Q: The target is a DUF1104 domain-containing protein from unclassified Helicobacter, and the sequence may be one domain of it: MKKYFVCLFLLFATVCVADNWRDLNELHKDLKNVGLDDVQEKAVKKLFKQYHHQLKDWWKANGQTDALIMRFFSQEGFNIEEIKNKLNNIHHKKIKLDLDFLQELHSILNEEQRCKISKEFGEDD
The binder is a 75-residue minibinder, which starts as: MSFFDTVKAVANKIEEMIKTNKDYKAIKKYAEDAFKDLKKELEESKDKNTTLEYLYVDQQLDMVIVKIEQAAAAQ

The predicted pose of the binder on its target:
Amino acid sequence: MKKYFVCLFLLFATVCVADNWRDLNELHKDLKNVGLDDVQEKAVKKLFKQYHHQLKDWWKANGQTDALIMRFFSQEGFNIEEIKNKLNNIHHKKIKLDLDFLQELHSILNEEQRCKISKEFGEDD
Amino acid sequence: MSFFDTVKAVANKIEEMIKTNKDYKAIKKYAEDAFKDLKKELEESKDKNTTLEYLYVDQQLDMVIVKIEQAAAAQ
């Protein structure tokens, strides 16, 4: 039963593509498919290691932000402006790290590779 | 089914375990053991270039560990 249920999830996941710009941490398969030369691969390795480090730190900070907001919600002093500022700050950081990643990846890939990733990222929609 | 899909499925299973089970220490050990096995499977592979696969495995492990630890802290 457990094994059969996992198999069903795997089949569903491989057919259902709901990729959006927030799924940049899932590009590894797509990059494998475009075929990187040795120079590009070294550059992509460095890029992913940097992005992974930044993303891990962001995940921790985002979880702390969520917890803090819920603590404010449970209290009488529910300061919407402070909450708004914290949310803006954490989301701005995510946008920056994602756009920095995309900018660097763009410079590493050639036009044909970029087009292939763009099609794969949204093709199954 | 690619190796990437297999890793994602393992990560998704662990995320579901977080939602249905409060033994976060056991979930963390399961995650560490499962990803260690995935790395071993990759090392034993005869594939010529596995750089992206290793990067993905490491990223997915770190992601689920952060989620487990945050769930434990919110308890």
Where do the two meet?

A: The binder uses helix 1, a loop around Asn49 and helix 3. On the target, they face helical residues from His28 to Lys32 and from Glu41 to Gly63, plus loop residues Asn25, Glu26 and Leu36. That surface mixes apolar side chains, such as Leu31 and Phe48, with many lysines and a few acids. Nothing here is measured in a lab: the structures are computed, and each effect is called from a prediction model's own score for the interface. Each variant is built on the incumbent, the best design so far, and replaces it only if predicted to be better.

Q: Take p.Leu52Glu, p.Asp62Lys and p.Val66Ile together. In the binder's helix 3, Leu52 rests on target Leu31, Lys32 and Phe48; Asp62 bonds to His52 and pairs with Lys56; Val66 touches Trp59 and Lys60. Is complex formation favoured or disfavoured?

A: Strongly disfavoured, by prediction, so the incumbent stays. The model finds no docked arrangement it trusts, so there are no new contacts to read. Charge is a plausible reason, since Glu52 would face apolar residues and Lys62 would face a lysine, but the three mutations can't be separated.

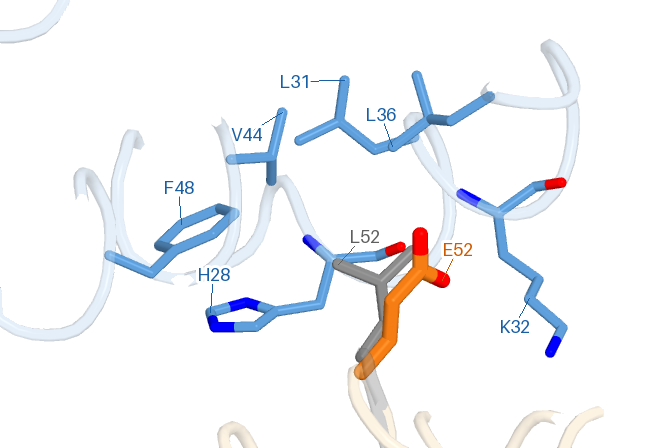
Close-up of p.Leu52Glu laid onto the earlier design's pose, with target residues His28, Leu31, Lys32, Leu36, Val44 and Phe48; the old side chain is gray, the new one orange and the target blue. In every panel, a dashed line is a polar contact in that particular model; the text follows the consensus of the predictions, so the two can differ.

Q: I wonder if you could help me understand the effect of p.Lys13Arg with p.Leu55Ala. Lys13 has no steady contact with the target, while Leu55, in helix 3, sits against Lys45, Phe48 and Lys49.

A: Recognition is predicted to suffer, and neither mutation is kept. Ala55 only grazes His28 and Phe48, and neighbouring Thr51 loses its hydrogen bond to Glu41. Arg13 still touches nothing steadily, so the likelier reason is that alanine is too small to fill leucine's place.

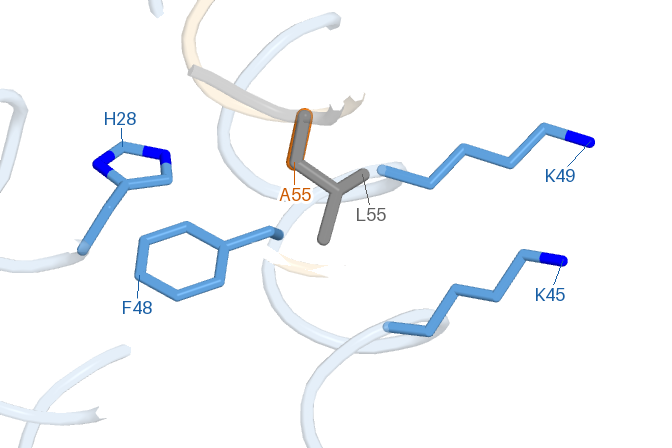
Close-up of p.Leu55Ala with target residues His28, Lys45, Phe48 and Lys49.

Q: Does p.Leu52Phe on its own sacrifice binding strength? Leu52 touches Leu31, Lys32 and Phe48.

A: No, predicted strength is about the same, and the incumbent keeps Leu52. Phe52 reaches further, adding His28, Leu36, Glu41 and Val44, but Thr51 loses its contacts with Glu41. The gain and the loss may offset each other.

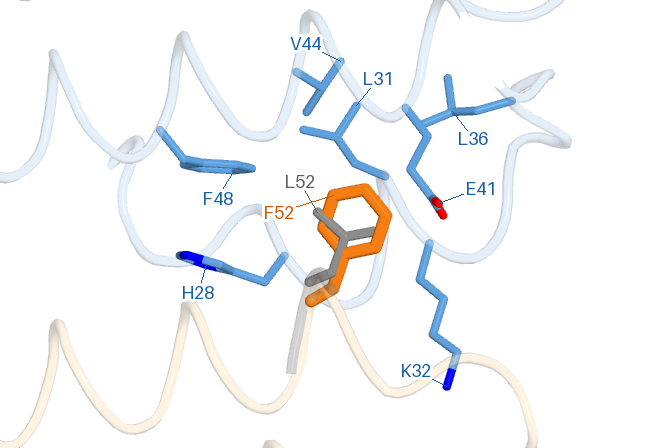
Close-up of p.Leu52Phe with target residues His28, Leu31, Lys32, Leu36, Glu41, Val44 and Phe48.

Q: Is the complex favoured or disfavoured by p.Gln59Met? Gln59, in helix 3, hydrogen-bonds to the backbone of Asn25 and lies against Asn25 and His52.

A: Favoured, the model predicts, and Met59 joins the incumbent. The hydrogen bond goes, but Met59 keeps both neighbours and adds His28. An apolar side chain probably suits this packing better than a polar one.

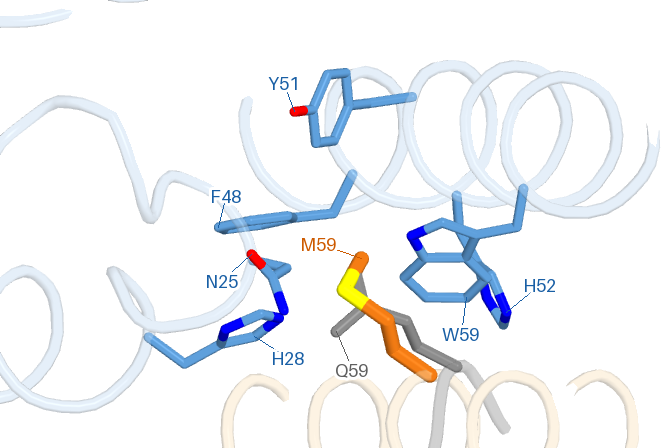
Close-up of p.Gln59Met with target residues Asn25, His28, Phe48, Tyr51, His52 and Trp59.

Q: What do p.Phe4Ile, p.Lys13Arg and p.Leu55Trp do to recognition? Phe4, in helix 1, covers His28, Lys29 and Lys32; Lys13 is idle; Leu55 still sits on Lys45, Phe48 and Lys49.

A: Recognition is predicted to suffer badly, and the incumbent is unchanged. Again no docked arrangement is trustworthy. Tryptophan may be too bulky for position 55, but the loss of Phe4 could matter as much.

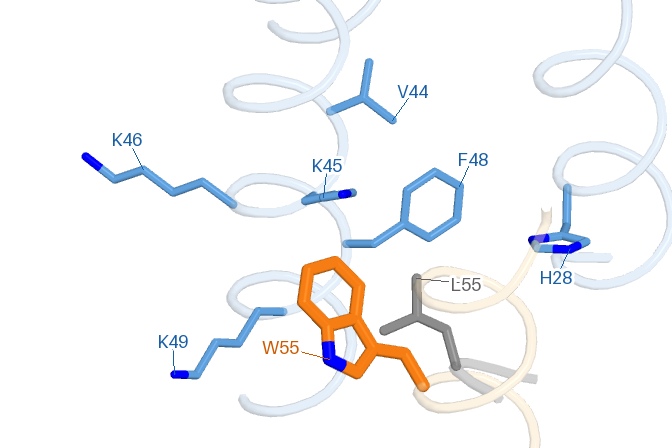
Close-up of p.Leu55Trp with target residues His28, Val44, Lys45, Lys46, Phe48 and Lys49.

Q: Does the trio p.Ala9Asn, p.Asn12Ser and p.Leu52Val sacrifice strength? In helix 1, Ala9 has no steady contact and Asn12 just grazes the target's Thr14; Leu52 holds Leu31, Lys32 and Phe48.

A: Yes, a large share of it is predicted to go, and the trio is dropped. Val52 keeps only Lys32, even though the binder's Lys8 gains a salt bridge with Glu26. Valine's smaller size probably explains the lost contacts, though not necessarily the whole drop.

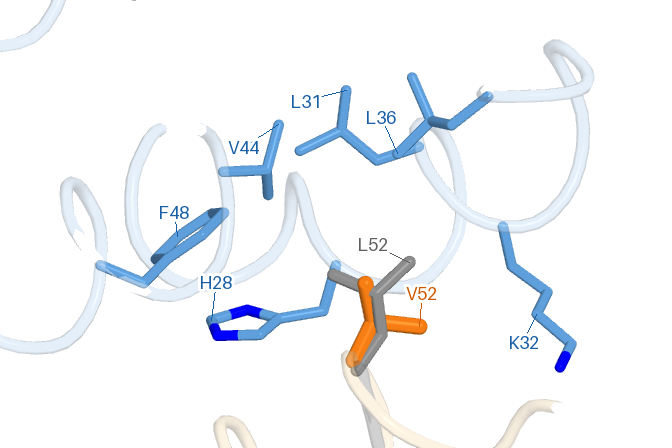
Close-up of p.Leu52Val with target residues His28, Leu31, Lys32, Leu36, Val44 and Phe48.

Q: Is complex formation favoured or disfavoured by p.Lys8Phe? Lys8, in helix 1, forms a salt bridge with the target's Asp19 and lies against Glu26.

A: Heavily disfavoured in the prediction, and Lys8 stays. The whole pose shifts: Phe8 only brushes Asn25, Leu52 leaves Phe48, and Tyr56 trades Glu26 for Leu24 and Asn25. The likely reason is the loss of a positive charge beside two acids.

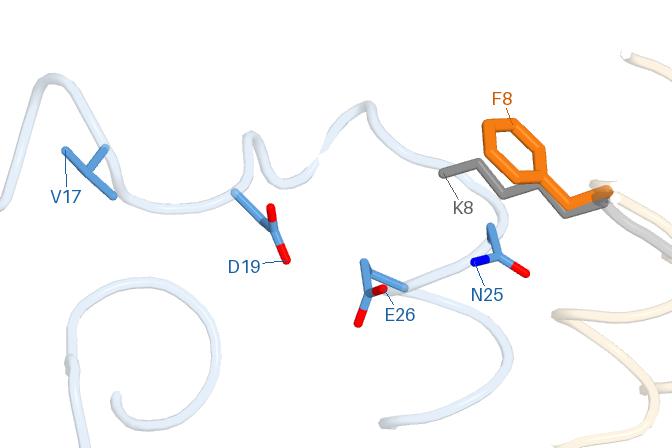
Close-up of p.Lys8Phe with target residues Val17, Asp19, Asn25 and Glu26.

Q: How does the pair p.Asn49Asp and p.Met63Asn affect recognition? Asn49, in the loop, bonds through its backbone to Lys32 and also hydrogen-bonds to Glu41; Met63, in helix 3, leans on Trp59.

A: Recognition is expected to suffer, so the incumbent holds. Asp49 keeps the backbone bond, but its negative charge now sits close to Glu41, also negative. That repulsion is a reasonable suspect. Asn63 still touches Trp59, though its share in the result is not isolated.

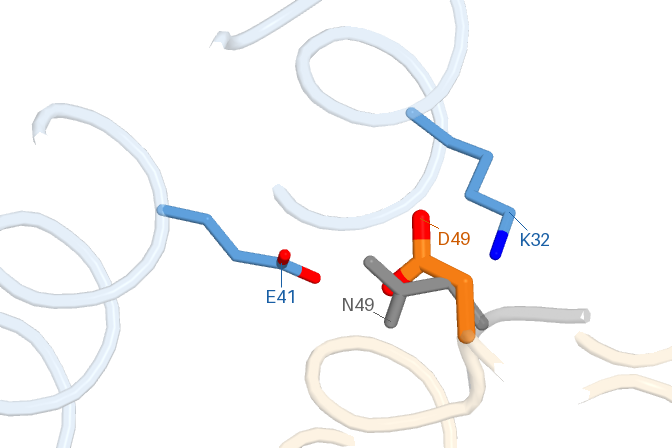
Close-up of p.Asn49Asp with target residues Lys32 and Glu41.

Q: Does p.Met59Trp sacrifice strength? Met59 touches Asn25, His28 and His52.

A: Yes, by prediction, and Met59 remains. Trp59 gives up His28 for Leu55 and Lys56, while Leu52 loses Phe48 and Gln60 loses its hydrogen bond to Glu26. Tryptophan's bulk probably disturbs its neighbours.

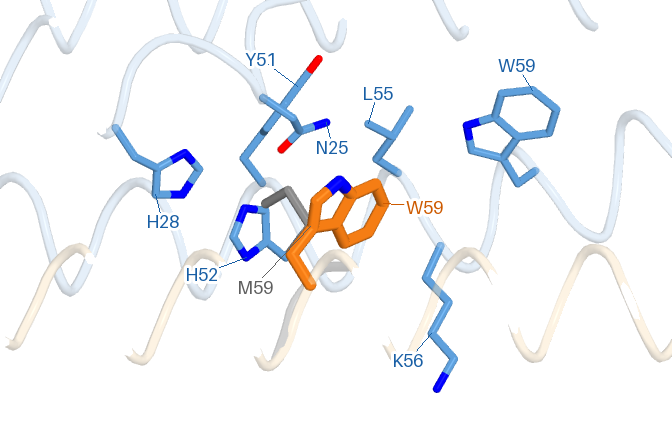
Close-up of p.Met59Trp with target residues Asn25, His28, Tyr51, His52, Leu55, Lys56 and Trp59.

Q: Is the complex favoured or disfavoured by p.Leu52Phe, p.Glu53Tyr and p.Asp58Arg? Leu52 has its usual three contacts, Glu53 makes a salt bridge with Lys32, and Asp58 grazes His52.

A: Disfavoured by a wide margin, the model predicts, and all three are discarded. It can't place the binder with confidence. Phe52 alone was neutral in the starting design, so suspicion falls on the other two, perhaps on the lost negative charge facing Lys32.

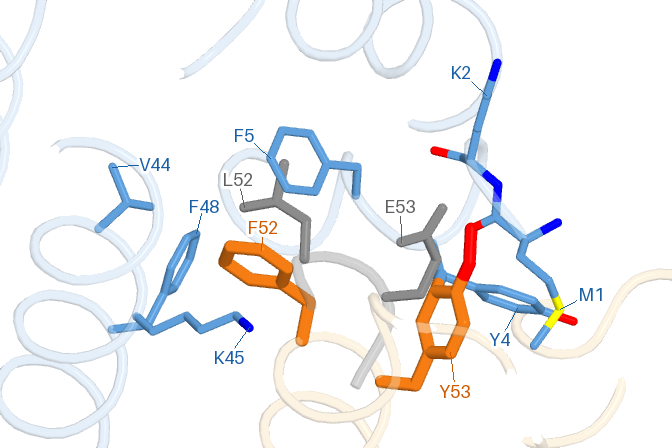
Close-up of p.Leu52Phe and p.Glu53Tyr with target residues Met1, Lys2, Tyr4, Phe5, Val44, Lys45 and Phe48.

Q: I'd like to understand p.Gln60Leu with p.Val66Leu. Gln60 hydrogen-bonds to Glu26, and Val66 rests on Trp59 and Lys60.

A: Recognition is predicted to suffer greatly, and the incumbent stands. Leu66 keeps both contacts, but Leu60 has none that is steady. Tyr56 also lets go of Glu26, and the binder's Asp5 ends up near that same acid. Leucine can't replace glutamine's polar contact, which may be part of the cause.

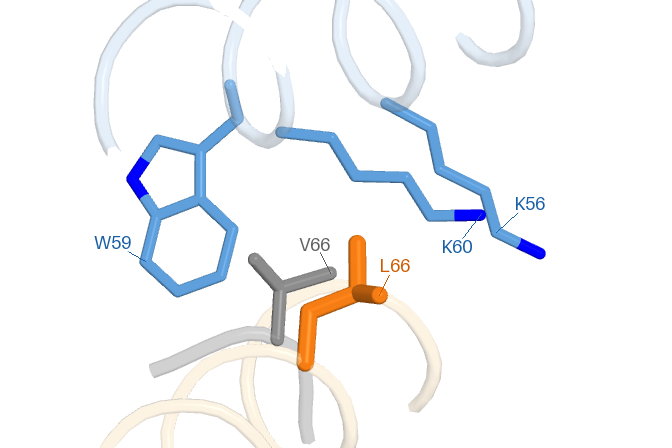
Close-up of p.Val66Leu with target residues Lys56, Trp59 and Lys60.

Q: Does combining p.Glu43Lys, p.Leu52Phe and p.Met63Lys sacrifice strength? Glu43, in helix 2, has no steady contact; Leu52 touches Leu31, Lys32 and Phe48; Met63 touches Trp59.

A: No, strength is predicted to improve, and all three mutations enter the incumbent. Phe52 again spreads over His28, Leu31, Lys32, Leu36, Glu41, Val44 and Phe48. Lys63 still lies against Trp59, and Lys43 touches nothing steadily. The larger aromatic ring may help, but the gain belongs to the set.

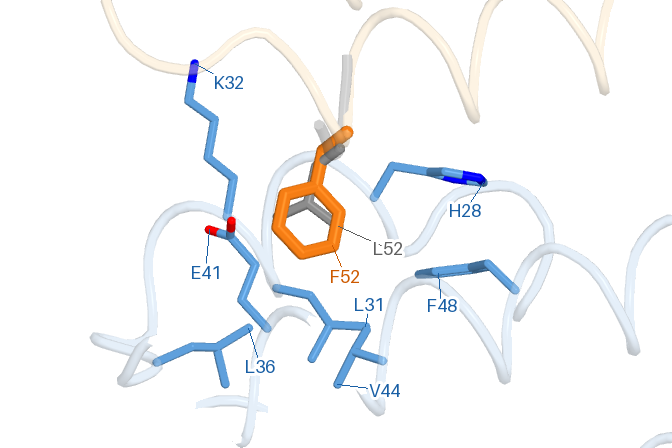
Close-up of p.Leu52Phe with target residues His28, Leu31, Lys32, Leu36, Glu41, Val44 and Phe48.

Q: Is complex formation favoured or disfavoured by p.Thr51Val and p.Gln70Asn? Thr51 now rests on Lys45 alone, and Gln70, late in helix 3, hydrogen-bonds to the backbone of Trp59 and Lys60.

A: Favoured, according to the model, and both are carried forward. Val51 keeps Lys45, while Asn70 keeps only the bond at Trp59. These contacts don't explain the gain, and the two mutations aren't separated.

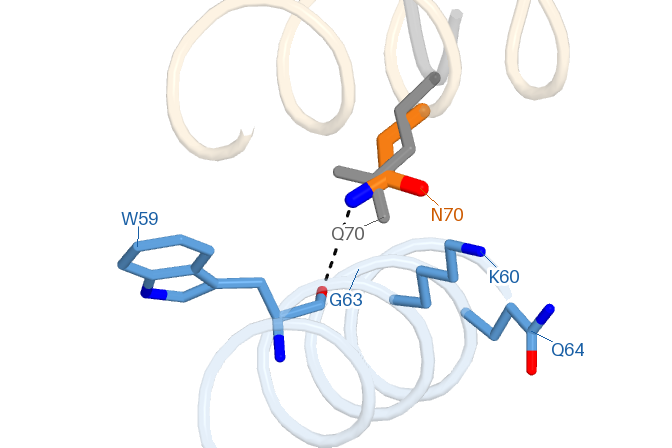
Close-up of p.Gln70Asn with target residues Trp59, Lys60, Gly63 and Gln64.

Q: What happens to recognition with p.Ser2Gln, p.Lys8Asn and p.Phe52Leu? Ser2 grazes Lys29, Lys8 grazes Glu26, and Phe52 has its seven contacts.

A: It is predicted to suffer, and the incumbent is kept. Gln2 and Asn8 touch what their predecessors touched, while Leu52 shrinks back to Leu31, Lys32 and Phe48. Smaller size at 52 is a likely contributor, though losing the charge at position 8 may also count.

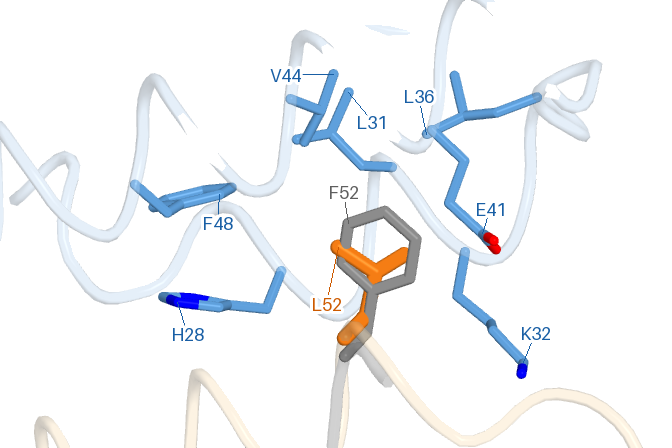
Close-up of p.Phe52Leu with target residues His28, Leu31, Lys32, Leu36, Glu41, Val44 and Phe48.

Q: Does p.Phe4Met, p.Asp5Glu and p.Tyr56Ile cost strength? Phe4 covers His28, Lys29 and Lys32; Asp5 makes a salt bridge with Lys29; Tyr56 hydrogen-bonds to Glu26 and touches His28.

A: Yes, a great deal by prediction, and none is adopted. Met4 barely reaches Asn25 and His28, Glu5 loses Lys29, and Ile56 swaps Glu26 for Leu24 and Asn25. Isoleucine has no polar group to bond with Glu26, one likely loss among several.

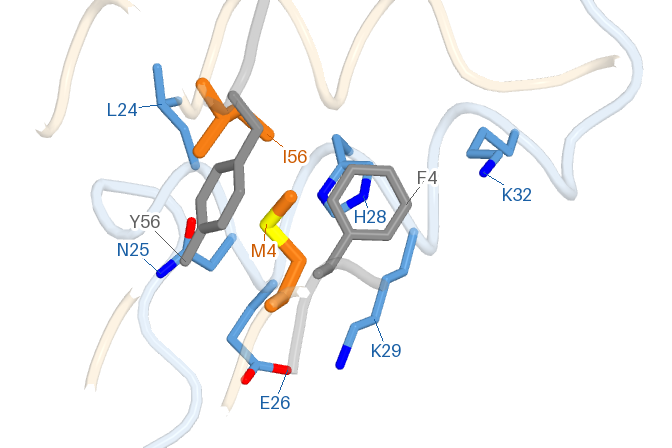
Close-up of p.Tyr56Ile and p.Phe4Met with target residues Leu24, Asn25, Glu26, His28, Lys29 and Lys32.

Q: Is the complex favoured or disfavoured by p.Phe4Tyr, p.Leu55Ile and p.Val66Gln? Phe4 and Leu55 have the contacts already described, and Val66 now touches Lys56, Trp59 and Lys60.

A: Markedly disfavoured in the prediction, so the incumbent stays. Tyr4 loses Lys32, Ile55 loses Lys45 and Phe48 while gaining His28, and Gln66 loses Lys56. Ile55's different shape may fit less well, but no single mutation can be blamed.

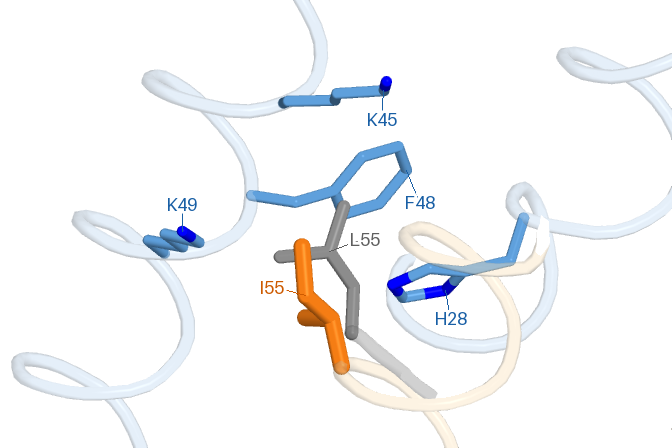
Close-up of p.Leu55Ile with target residues His28, Lys45, Phe48 and Lys49.

Q: And p.Phe52Val alone, how does it affect recognition? Phe52 still has all seven contacts.

A: Recognition is predicted to suffer, and Phe52 remains. Val52 keeps only His28, although Val51 gains Glu41. The smaller side chain probably leaves much of the apolar surface uncovered.

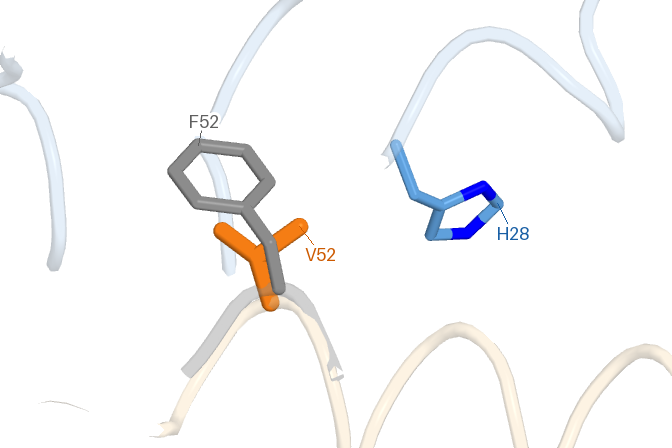
Close-up of p.Phe52Val, the old binder laid onto the new pose, with target residue His28.

Q: Which design is the overall best, then?

A: The incumbent with Lys43, Val51, Phe52, Met59, Lys63 and Asn70, predicted to be far better than the start, with a confidently modelled interface: MSFFDTVKAVANKIEEMIKTNKDYKAIKKYAEDAFKDLKKELKESKDKNTVFEYLYVDMQLDKVIVKIENAAAAQ

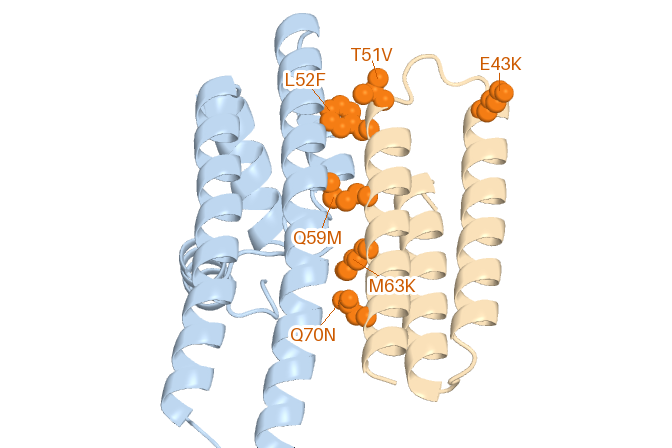
The whole final complex, target pale blue and binder pale orange, with side chains that differ from the start as orange spheres.

Q: What does this target want from a binder?

A: The predictions favor large apolar side chains at the centre of helix 3. Position 52 suits phenylalanine, or leucine at some cost or none depending on the background; valine is too small. Position 55 favors leucine, since alanine, isoleucine and tryptophan all appear in losing variants, though never alone. Position 59 has the clearest evidence: methionine beats both glutamine and tryptophan in single changes.

Around that core, charge should complement the target. Asp5, Glu53 and Asp62 pair with Lys29, Lys32 and Lys56, and Lys8 sits near acids, where phenylalanine alone does serious harm. Asn49, Tyr56 and Gln60 serve Glu41 and Glu26 with polar contacts, so an added acid at 49 or a purely apolar side chain at 56 or 60 looks risky. Phe4 and Val66 are also best left alone, though their replacements were tested only in groups. The benefits of Lys43, Val51, Lys63 and Asn70 are likewise known only from combinations. Whether any of these designs really binds is still unknown.